Interviewer: The target is a YtkA-like domain-containing protein from Rhodobacterales: MLSDGRIDVQVYATGNRDVRMDIQFMPDADAIESVDMRPDVNFAMVEMHMDGLTPPLELVEAGVWRVNLKLPMAGLWIVNVGFGEEFAEVQFDAP

The starting antibody Fv, numbered sequentially along each chain, is: VH: QVQLQESGAELVRPGASVKLSCKASGYLSTSLATNWVKQRPGQGLEWIGNILPDTGKANYNQKFKDKATLTVDKSSNTAYIQLSSPTSEDSAVYYCTRPHQQTDYWGQGTTLTVSA VL: DIQLTQSPALMSASPGEKVTMTCSASSSVDGVYWYQQKPRSSPKPWIYLTDELASGVPARFSGSGSGTSYSLTISSMEAEDAATYYCQQFHGGVATFGGGTKLELK

Computed backbone of the complex, before any changes:
Amino acid sequence: MLSDGRIDVQVYATGNRDVRMDIQFMPDADAIESVDMRPDVNFAMVEMHMDGLTPPLELVEAGVWRVNLKLPMAGLWIVNVGFGEEFAEVQFDAP
Amino acid sequence: QVQLQESGAELVRPGASVKLSCKASGYLSTSLATNWVKQRPGQGLEWIGNILPDTGKANYNQKFKDKATLTVDKSSNTAYIQLSSPTSEDSAVYYCTRPHQQTDYWGQGTTLTVSA
Amino acid sequence: DIQLTQSPALMSASPGEKVTMTCSASSSVDGVYWYQQKPRSSPKPWIYLTDELASGVPARFSGSGSGTSYSLTISSMEAEDAATYYCQQFHGGVATFGGGTKLELK
């Protein structure tokens, strides 16, 4: 209920099932304390087999997080990122 | 707790239109594909195809391309399979599945019987 | 489409015997999934990503393989292991199942 703002999610699928994702939370002015929150990250394979893959997260700076992950399968993936009440969903191909 | 609720058993005459449903609940995302699998009595599993709810795009096993039509209603999180011109060869259990954790969640199956 | 051939189609084993069944792909795949099915029941996920046991699967089960050749092994047969086992793969938007191996208690 406290995190007002926006999430910017950039996903880079660099081949061989390698994925880098950068997450930035951009709070509204009255929600700056929300930048201390840890995002919820879930990868799912859209077509078959996998939901609920949660990667290690690297804190880069307050409100900025990074994921480096080798996915177990190539294919069409979706990542859900939650930051308080804010959510982003990004679909991407992982070659 | 995820759940796939499949429609009940069906008994139809040859050629009568039939449409089976699979309603998903408990998933965080409404974007995951629903897959359909056929199993005739005493026989193996056959993948029919899947459907992506965001685009409505279906992918089919070539064997079923002229038999099955997959559709989805994203707002109700319900997928459908329609079988054209059913014959006795279409009598089978039809399962729906969706990605769940590191495997797939399977519905209990819908038995379709096509009578003479 | 990639074909999966399971061998043998039918086998028997006595309690305590080691059981191995195979799944061969017509071209290279990144891995297979295995399902166990008993009569009048839906298939259950059994082994995922070639060699990872699904939740609740006994440690006597294992999977292995790469490329075109995969196997499921039971180190010591138990009566409850009698079932039909299917391998499956997913590649290029298309899934296929093997024909199954029926394992009976001798």
């Amino acid at each position: 209920m406290l995190s007002d703002g926006r999430i910017d999610v950039q996903v880079y699928a660099t081949g061989n099932r390698d994925v880098r994702m950068d997450i930035q939370f951009m709070p509204d002015a009255d929600a700056i304390e929300s930048v201390d929150m840890r995002p919820d990250v879930n990868f799912a394979m859209v077509e078959m087999h996998m939901d609920g893959l949660t990667p290690p997260l690297e804190l880069v700076e307050a409100g900025v997080w990074r994921v480096n992950l080798k996915l177990p399968m190539a294919g069409l993936w979706i990542v859900n990122v939650g930051f308080g009440e804010e959510f982003a969903e990004v679909q991407f191909d992982a070659p | 707790q995820v759940q796939l609720q499949e429609s009940g058993a069906e008994l139809v005459r040859p050629g009568a239109s039939v449409k089976l449903s699979c309603k998903a609940s408990g998933y965080l995302s409404t974007s995951l594909a629903t897959n359909w699998v056929k199993q005739r009595p005493g026989q193996g599993l056959e993948w029919i195809g899947n459907i992506l709810p965001d685009t409505g795009k279906a992918n089919y096993n070539q064997k079923f391309k002229d038999k099955a039509t997959l559709t989805v209603d994203k707002s109700s999180n319900t997928a459908y399979i329609q079988l054209s011109s059913p014959t006795s060869e279409d009598s089978a259990v039809y399962y729906c599945t969706r990605p769940h954790q590191q495997t797939d969640y399977w519905g209990q199956g819908t038995t379709l019987t096509v009578s003479a | 489409d990639i074909q999966l051939t399971q061998s043998p189609a039918l086998m028997s084993a006595s309690p305590g015997e080691k059981v191995t069944m195979t799944c061969s792909a017509s071209s290279s795949v990144d891995g297979v999934y295995w399902y166990q099915q008993k009569p009048r029941s839906s298939p259950k996920p059994w082994i995922y990503l070639t060699d990872e046991l699904a939740s609740g699967v006994p440690a006597r089960f294992s999977g292995s393989g790469s490329g075109t050749s995969y196997s499921l092994t039971i180190s010591s047969m138990e009566a409850e292991d009698a079932a039909t086992y299917y391998c499956q793969q997913f590649h290029g938007g298309v899934a296929t199942f093997g024909g199954g191996t029926k394992l009976e208690l001798k």

Designer: Every structure and binding outcome here comes from computation, not experiment.

Interviewer: With H: and L: marking the antibody's heavy and light chains, and target residues unprefixed, what's the predicted binding outcome of H:S31K/H:L52I?

Designer: An improvement, so this mutant becomes the incumbent. In CDR-H1, serine's hydrogen bond to E89 gives way to a lysine salt bridge. In CDR-H2, isoleucine settles against V46, which leucine only grazed. Charge pairing and closer packing could both contribute.

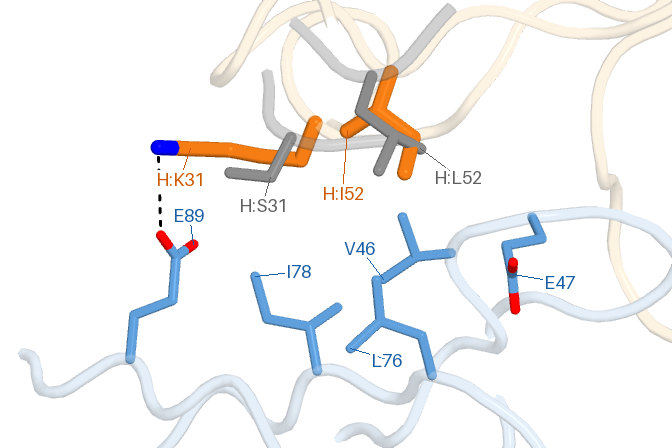
H:S31K/H:L52I near V46, E47 and E89, with old side chains gray, new ones orange and target residues blue. Throughout, dashed lines are the polar contacts of just the one model drawn; the text goes by what most predictions agree on, which may be fewer bonds.

Interviewer: Assume H:K57R/L:F90H/L:A95R were introduced. Is binding predicted to drop?

Designer: Yes, sharply. In CDR-L3, L:F90 lay against M45, E47, M48 and M73, and L:A95 against M48, while H:K57 had no stable partner. Polar replacements may disturb that methionine-rich patch, but the mutant has no reliable pose from which to read new contacts.

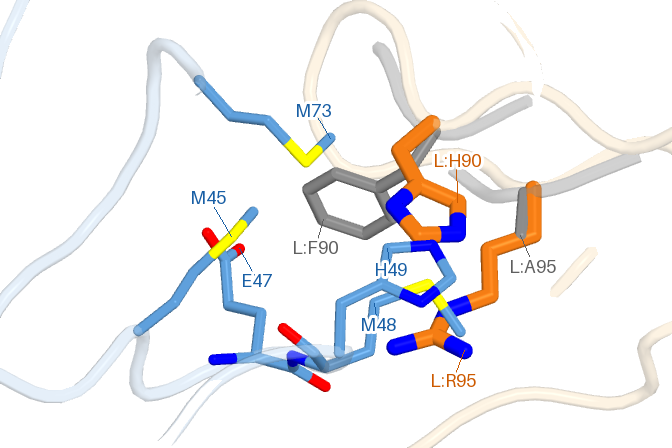
L:F90H and L:A95R laid onto the earlier design's pose, near M45, E47, M48 and M73.

Interviewer: Quick check on the prediction for L:L49I/L:Q88E: gain, loss, or wash?

Designer: Wash. Isoleucine in CDR-L2 keeps M50 and P72 but loses M73, as does L:F90. Glutamate retains glutamine's hydrogen bond to H49 and adds contact with M48. The incumbent stays.

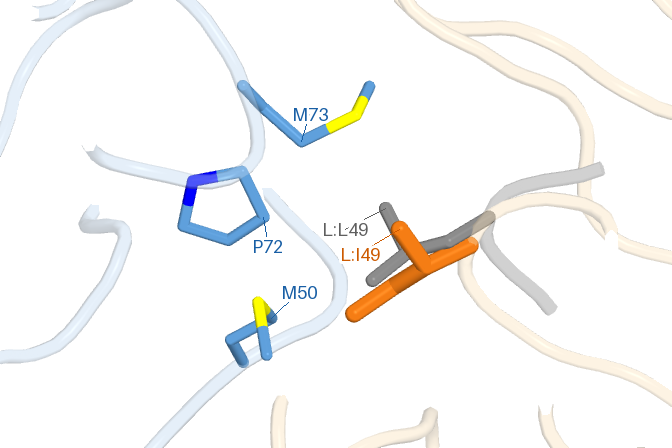
L:L49I beside M50, P72 and M73.

Interviewer: Should H:K57R/H:T103Y/L:F90H be expected to bind worse than the incumbent?

Designer: Yes, worse. Histidine at L:90 hydrogen-bonds to E47 but gives up M45 and M73. Tyrosine at H:103 loses threonine's backbone hydrogen bond to H49, though H:H100 picks one up, and the arginine only brushes L76. Reduced methionine packing is one plausible cause.

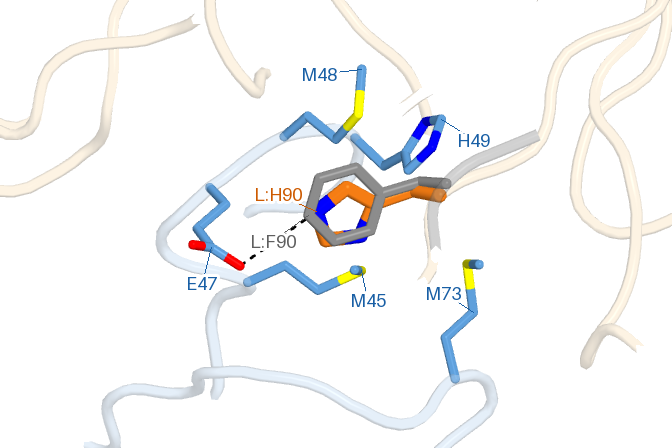
L:F90H among M45, E47, M48 and M73.

Interviewer: What does the model give for H:Q101P/H:D104E/L:G93H?

Designer: An improvement, and a new incumbent. Glycine at L:93 hardly reached E47, whereas histidine hydrogen-bonds to E47 and D93 and rests against G75 and L76. In CDR-H3, proline gives up a backbone hydrogen bond to D51, and glutamate still touches H49 without aspartate's hydrogen bonds. The histidine looks the likeliest contributor, but it isn't tested alone.

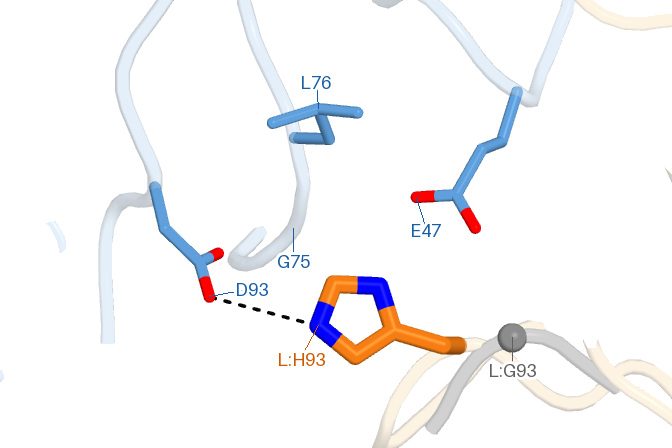
L:G93H with E47, G75, L76 and D93.

Interviewer: Suppose H:E104V/L:F90V goes in. Does predicted binding fall?

Designer: Yes, a long way. Valine at H:104 still meets H49, but valine at L:90 keeps only M48 of phenylalanine's partners. It is probably too short to span the patch. H:N35 also loses its hydrogen bond to the E47 backbone.

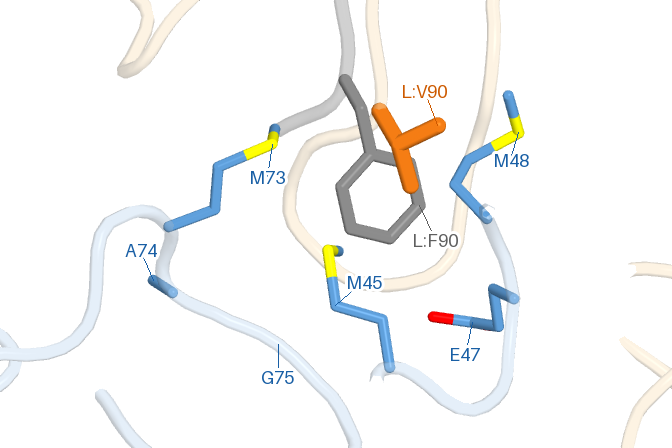
L:F90V near M45, E47, M48 and M73.

Interviewer: H:P101E/L:H93S: predicted gain, loss, or wash?

Designer: A large loss. Serine keeps a hydrogen bond to E47 but loses the one to D93, along with the packing on E47, G75 and L76. At H:101, proline's light contacts give way to a glutamate skimming D51, another acid. Either lost reach or charge repulsion could be responsible.

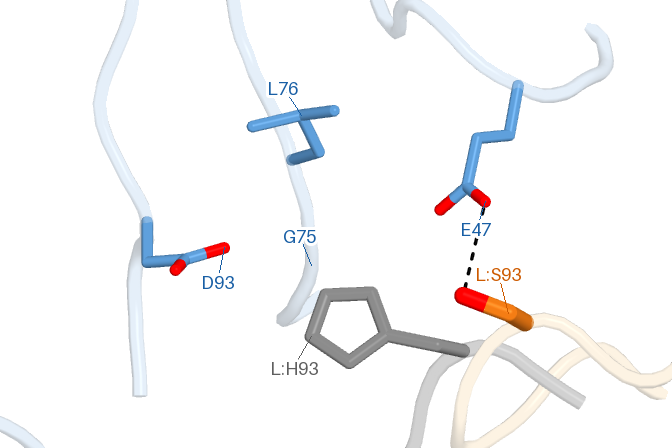
L:H93S near E47, G75, L76 and D93.

Interviewer: Would you expect H:K31R/H:N59K/L:F90V to bind worse than the incumbent?

Designer: Yes, far worse, and the pose shifts. Arginine preserves the contacts with I78 and E89, and lysine at H:59 turns a hydrogen bond with E47 into a salt bridge. Valine at L:90, however, loses M45 and E47. The new charge pair evidently doesn't rescue this combination.

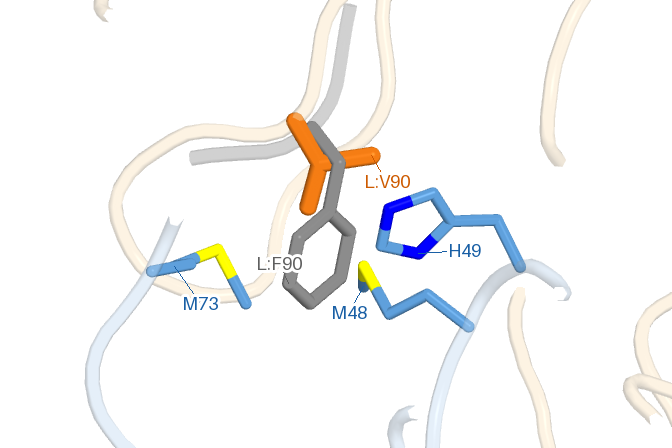
L:F90V near M48, H49 and M73, with the old binder laid onto the new pose.

Interviewer: And the computed outcome of just H:K31R/L:F90V?

Designer: A large reduction, so the drop doesn't require H:N59K. Arginine still forms the E89 salt bridge, while valine touches only M48. That points toward the missing aromatic ring, although the two mutations aren't separated.

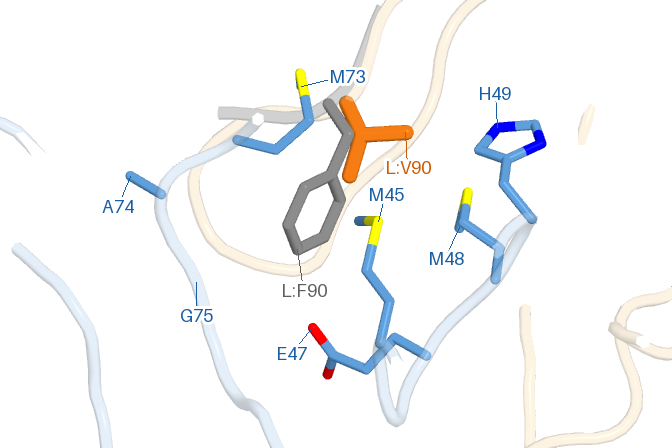
L:F90V with M45, E47, M48 and M73.

Interviewer: Assume H:A33N/H:E104D were introduced. Is binding predicted to drop?

Designer: Yes. Alanine in CDR-H1 sat against V46 and E47, with a backbone-to-backbone hydrogen bond to V46. Asparagine keeps only the E47 contact, and H:N35 and H:N50 lose their hydrogen bonds to that residue. Aspartate at H:104 still touches H49. I'd infer that the larger side chain at H:33 crowds a close backbone approach.

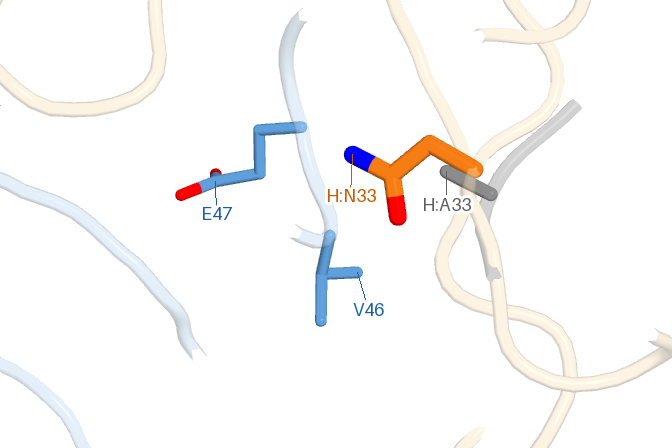
H:A33N beside V46 and E47.

Interviewer: Is H:E104L/L:L49F modelled as a gain, a loss, or a wash?

Designer: A large loss. Leucine at H:104 still contacts H49, and phenylalanine adds M45 to the M50, P72 and M73 contacts at L:49. H:A33 and H:N50 lose interactions with E47, but the contacts don't really explain so big a drop. The ring may be too bulky, or H49 may prefer an acidic neighbor.

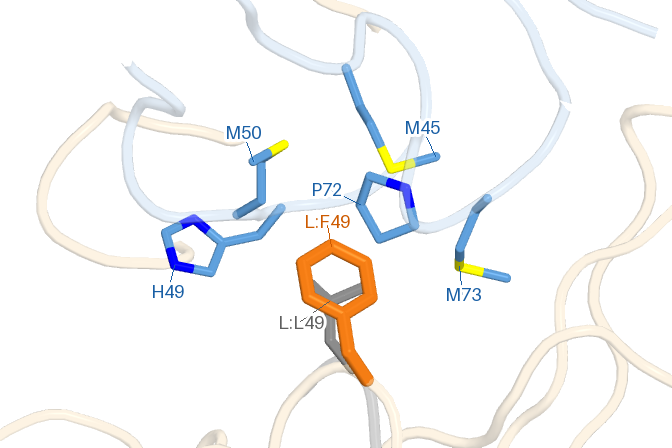
L:L49F near M45, M50, P72 and M73.

Interviewer: Should H:D54S/H:H100D bind worse than the incumbent, by prediction?

Designer: No, better, and it takes over. Aspartate at H:54 had no lasting contact and, in the starting design, lay near the like-charged E89. Serine removes that charge and hydrogen-bonds to Q91. H:100 keeps its backbone hydrogen bond to H49, so the contacts don't reveal what its new side chain contributes.

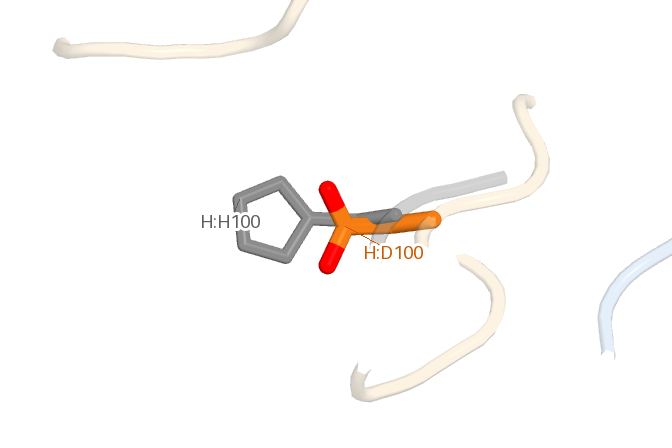
H:H100D, with no target residue close enough to be drawn.

Interviewer: What's the predicted outcome of H:S54H/L:F90Q?

Designer: A reduction. Histidine loses serine's hydrogen bond to Q91 and finds no steady replacement. Glutamine at L:90 holds E47 and M48 but lets go of M45 and M73, perhaps because an amide suits methionines poorly. Either mutation could account for it.

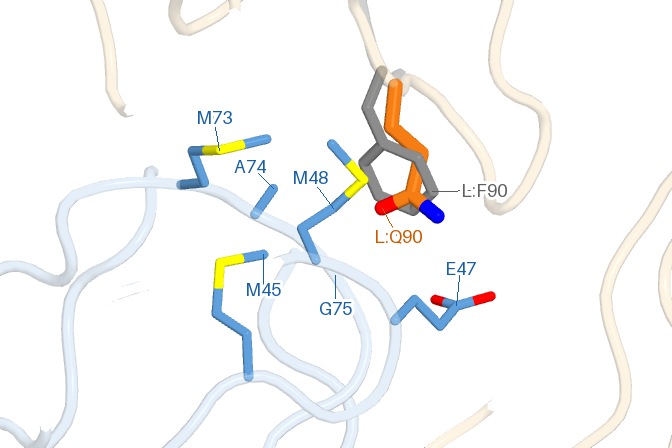
L:F90Q among M45, E47, M48 and M73.

Interviewer: Say H:K57R/L:A95R is introduced. Does modelled binding drop?

Designer: No, it stays level, so the incumbent holds. Neither lysine nor arginine at H:57 engages the target. At L:95, where alanine now has no steady partner, arginine reaches M48 and hydrogen-bonds to the E47 backbone. H:N35 loses its own bond to that backbone, so this may simply be an exchange. It also casts suspicion on L:F90H in the earlier triple mutant with these arginines, though the background has changed.

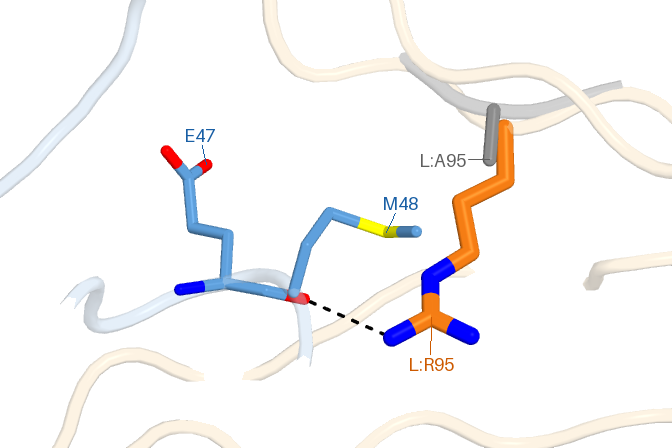
L:A95R beside E47 and M48.

Interviewer: Quick check on H:K57R/H:Q102S: predicted gain, loss, or wash?

Designer: Wash. H:57 again has no stable contact, and serine at H:102 grazes H49 just as glutamine did. Both side chains seem peripheral, and neither mutation is kept.

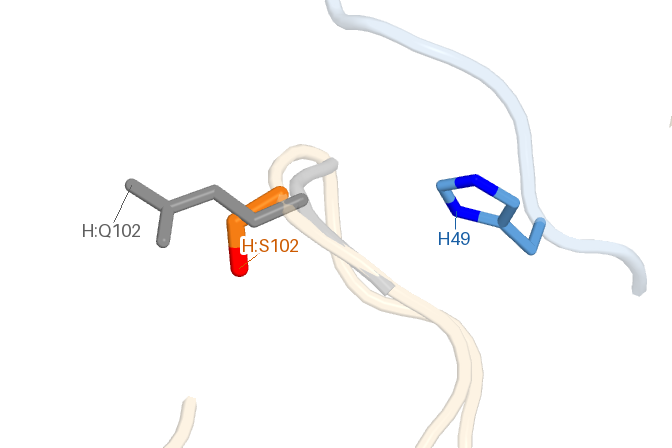
H:Q102S near H49.

Interviewer: Is H:K31R/H:T103S/L:F90L expected to bind worse than the incumbent?

Designer: No, about the same. Arginine keeps the E89 salt bridge, and serine makes a backbone hydrogen bond to H49, which threonine only brushed. Leucine at L:90 loses M45 but holds E47, M48 and M73. A sufficiently long nonpolar side chain can apparently stand in for the ring, at least in this company. With H:K31R tolerated here, valine looks the likelier cause of the earlier drops.

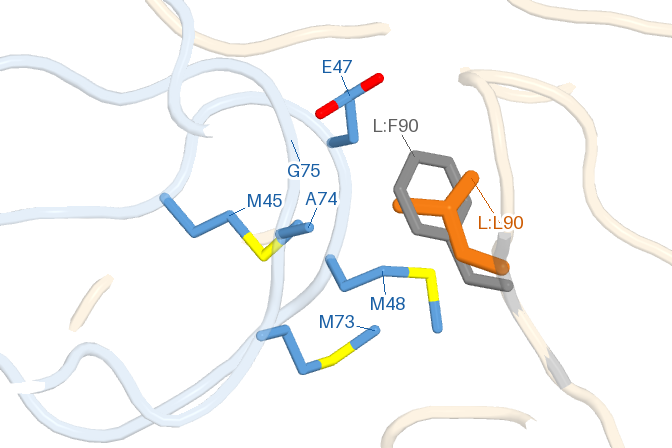
L:F90L with M45, E47, M48 and M73.

Interviewer: Which design comes out best overall?

Designer: The one carrying H:S31K/H:L52I/H:D54S/H:H100D/H:Q101P/H:D104E/L:G93H. It has a confidently modelled interface and is predicted to bind far better than the starting antibody.

Its sequence is: VH: QVQLQESGAELVRPGASVKLSCKASGYLSTKLATNWVKQRPGQGLEWIGNIIPSTGKANYNQKFKDKATLTVDKSSNTAYIQLSSPTSEDSAVYYCTRPDPQTEYWGQGTTLTVSA VL: DIQLTQSPALMSASPGEKVTMTCSASSSVDGVYWYQQKPRSSPKPWIYLTDELASGVPARFSGSGSGTSYSLTISSMEAEDAATYYCQQFHGHVATFGGGTKLELK

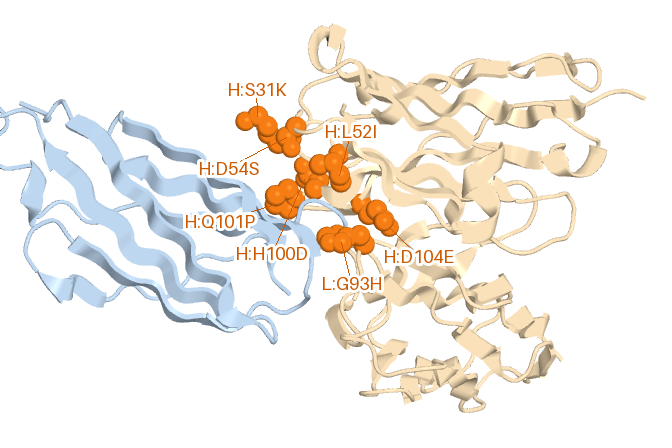
The whole final complex, with the target pale blue, the binder pale orange and side chains that differ from the start as orange spheres.

Interviewer: So what does this target want from a binder?

Designer: The predictions favor nonpolar cover for its methionines, flanked by well-placed polar partners. That means phenylalanine, or possibly leucine, at L:90 against M48 and M73, and leucine or isoleucine at L:49 against M50 and P72. Around V46, they favor isoleucine at H:52 and a small residue at H:33 that lets the backbones pair.

The target's acids are met by a positive side chain at H:31 for E89 and histidine at L:93 for E47 and D93, while a small, neutral serine at H:54 reaches Q91. CDR-H3 holds H49 through backbone hydrogen bonding and an acidic H:104. The unchanged L:Y33 and L:Y48 also flank H49, and L:D30 pairs with R17.

The predictions argue against valine or polar residues at L:90, extra bulk at H:33, H:54 or L:49, a short side chain at L:93, an acid at H:101 and nonpolar residues at H:104. Those warnings all come from combined mutations, so each is an inference about its position.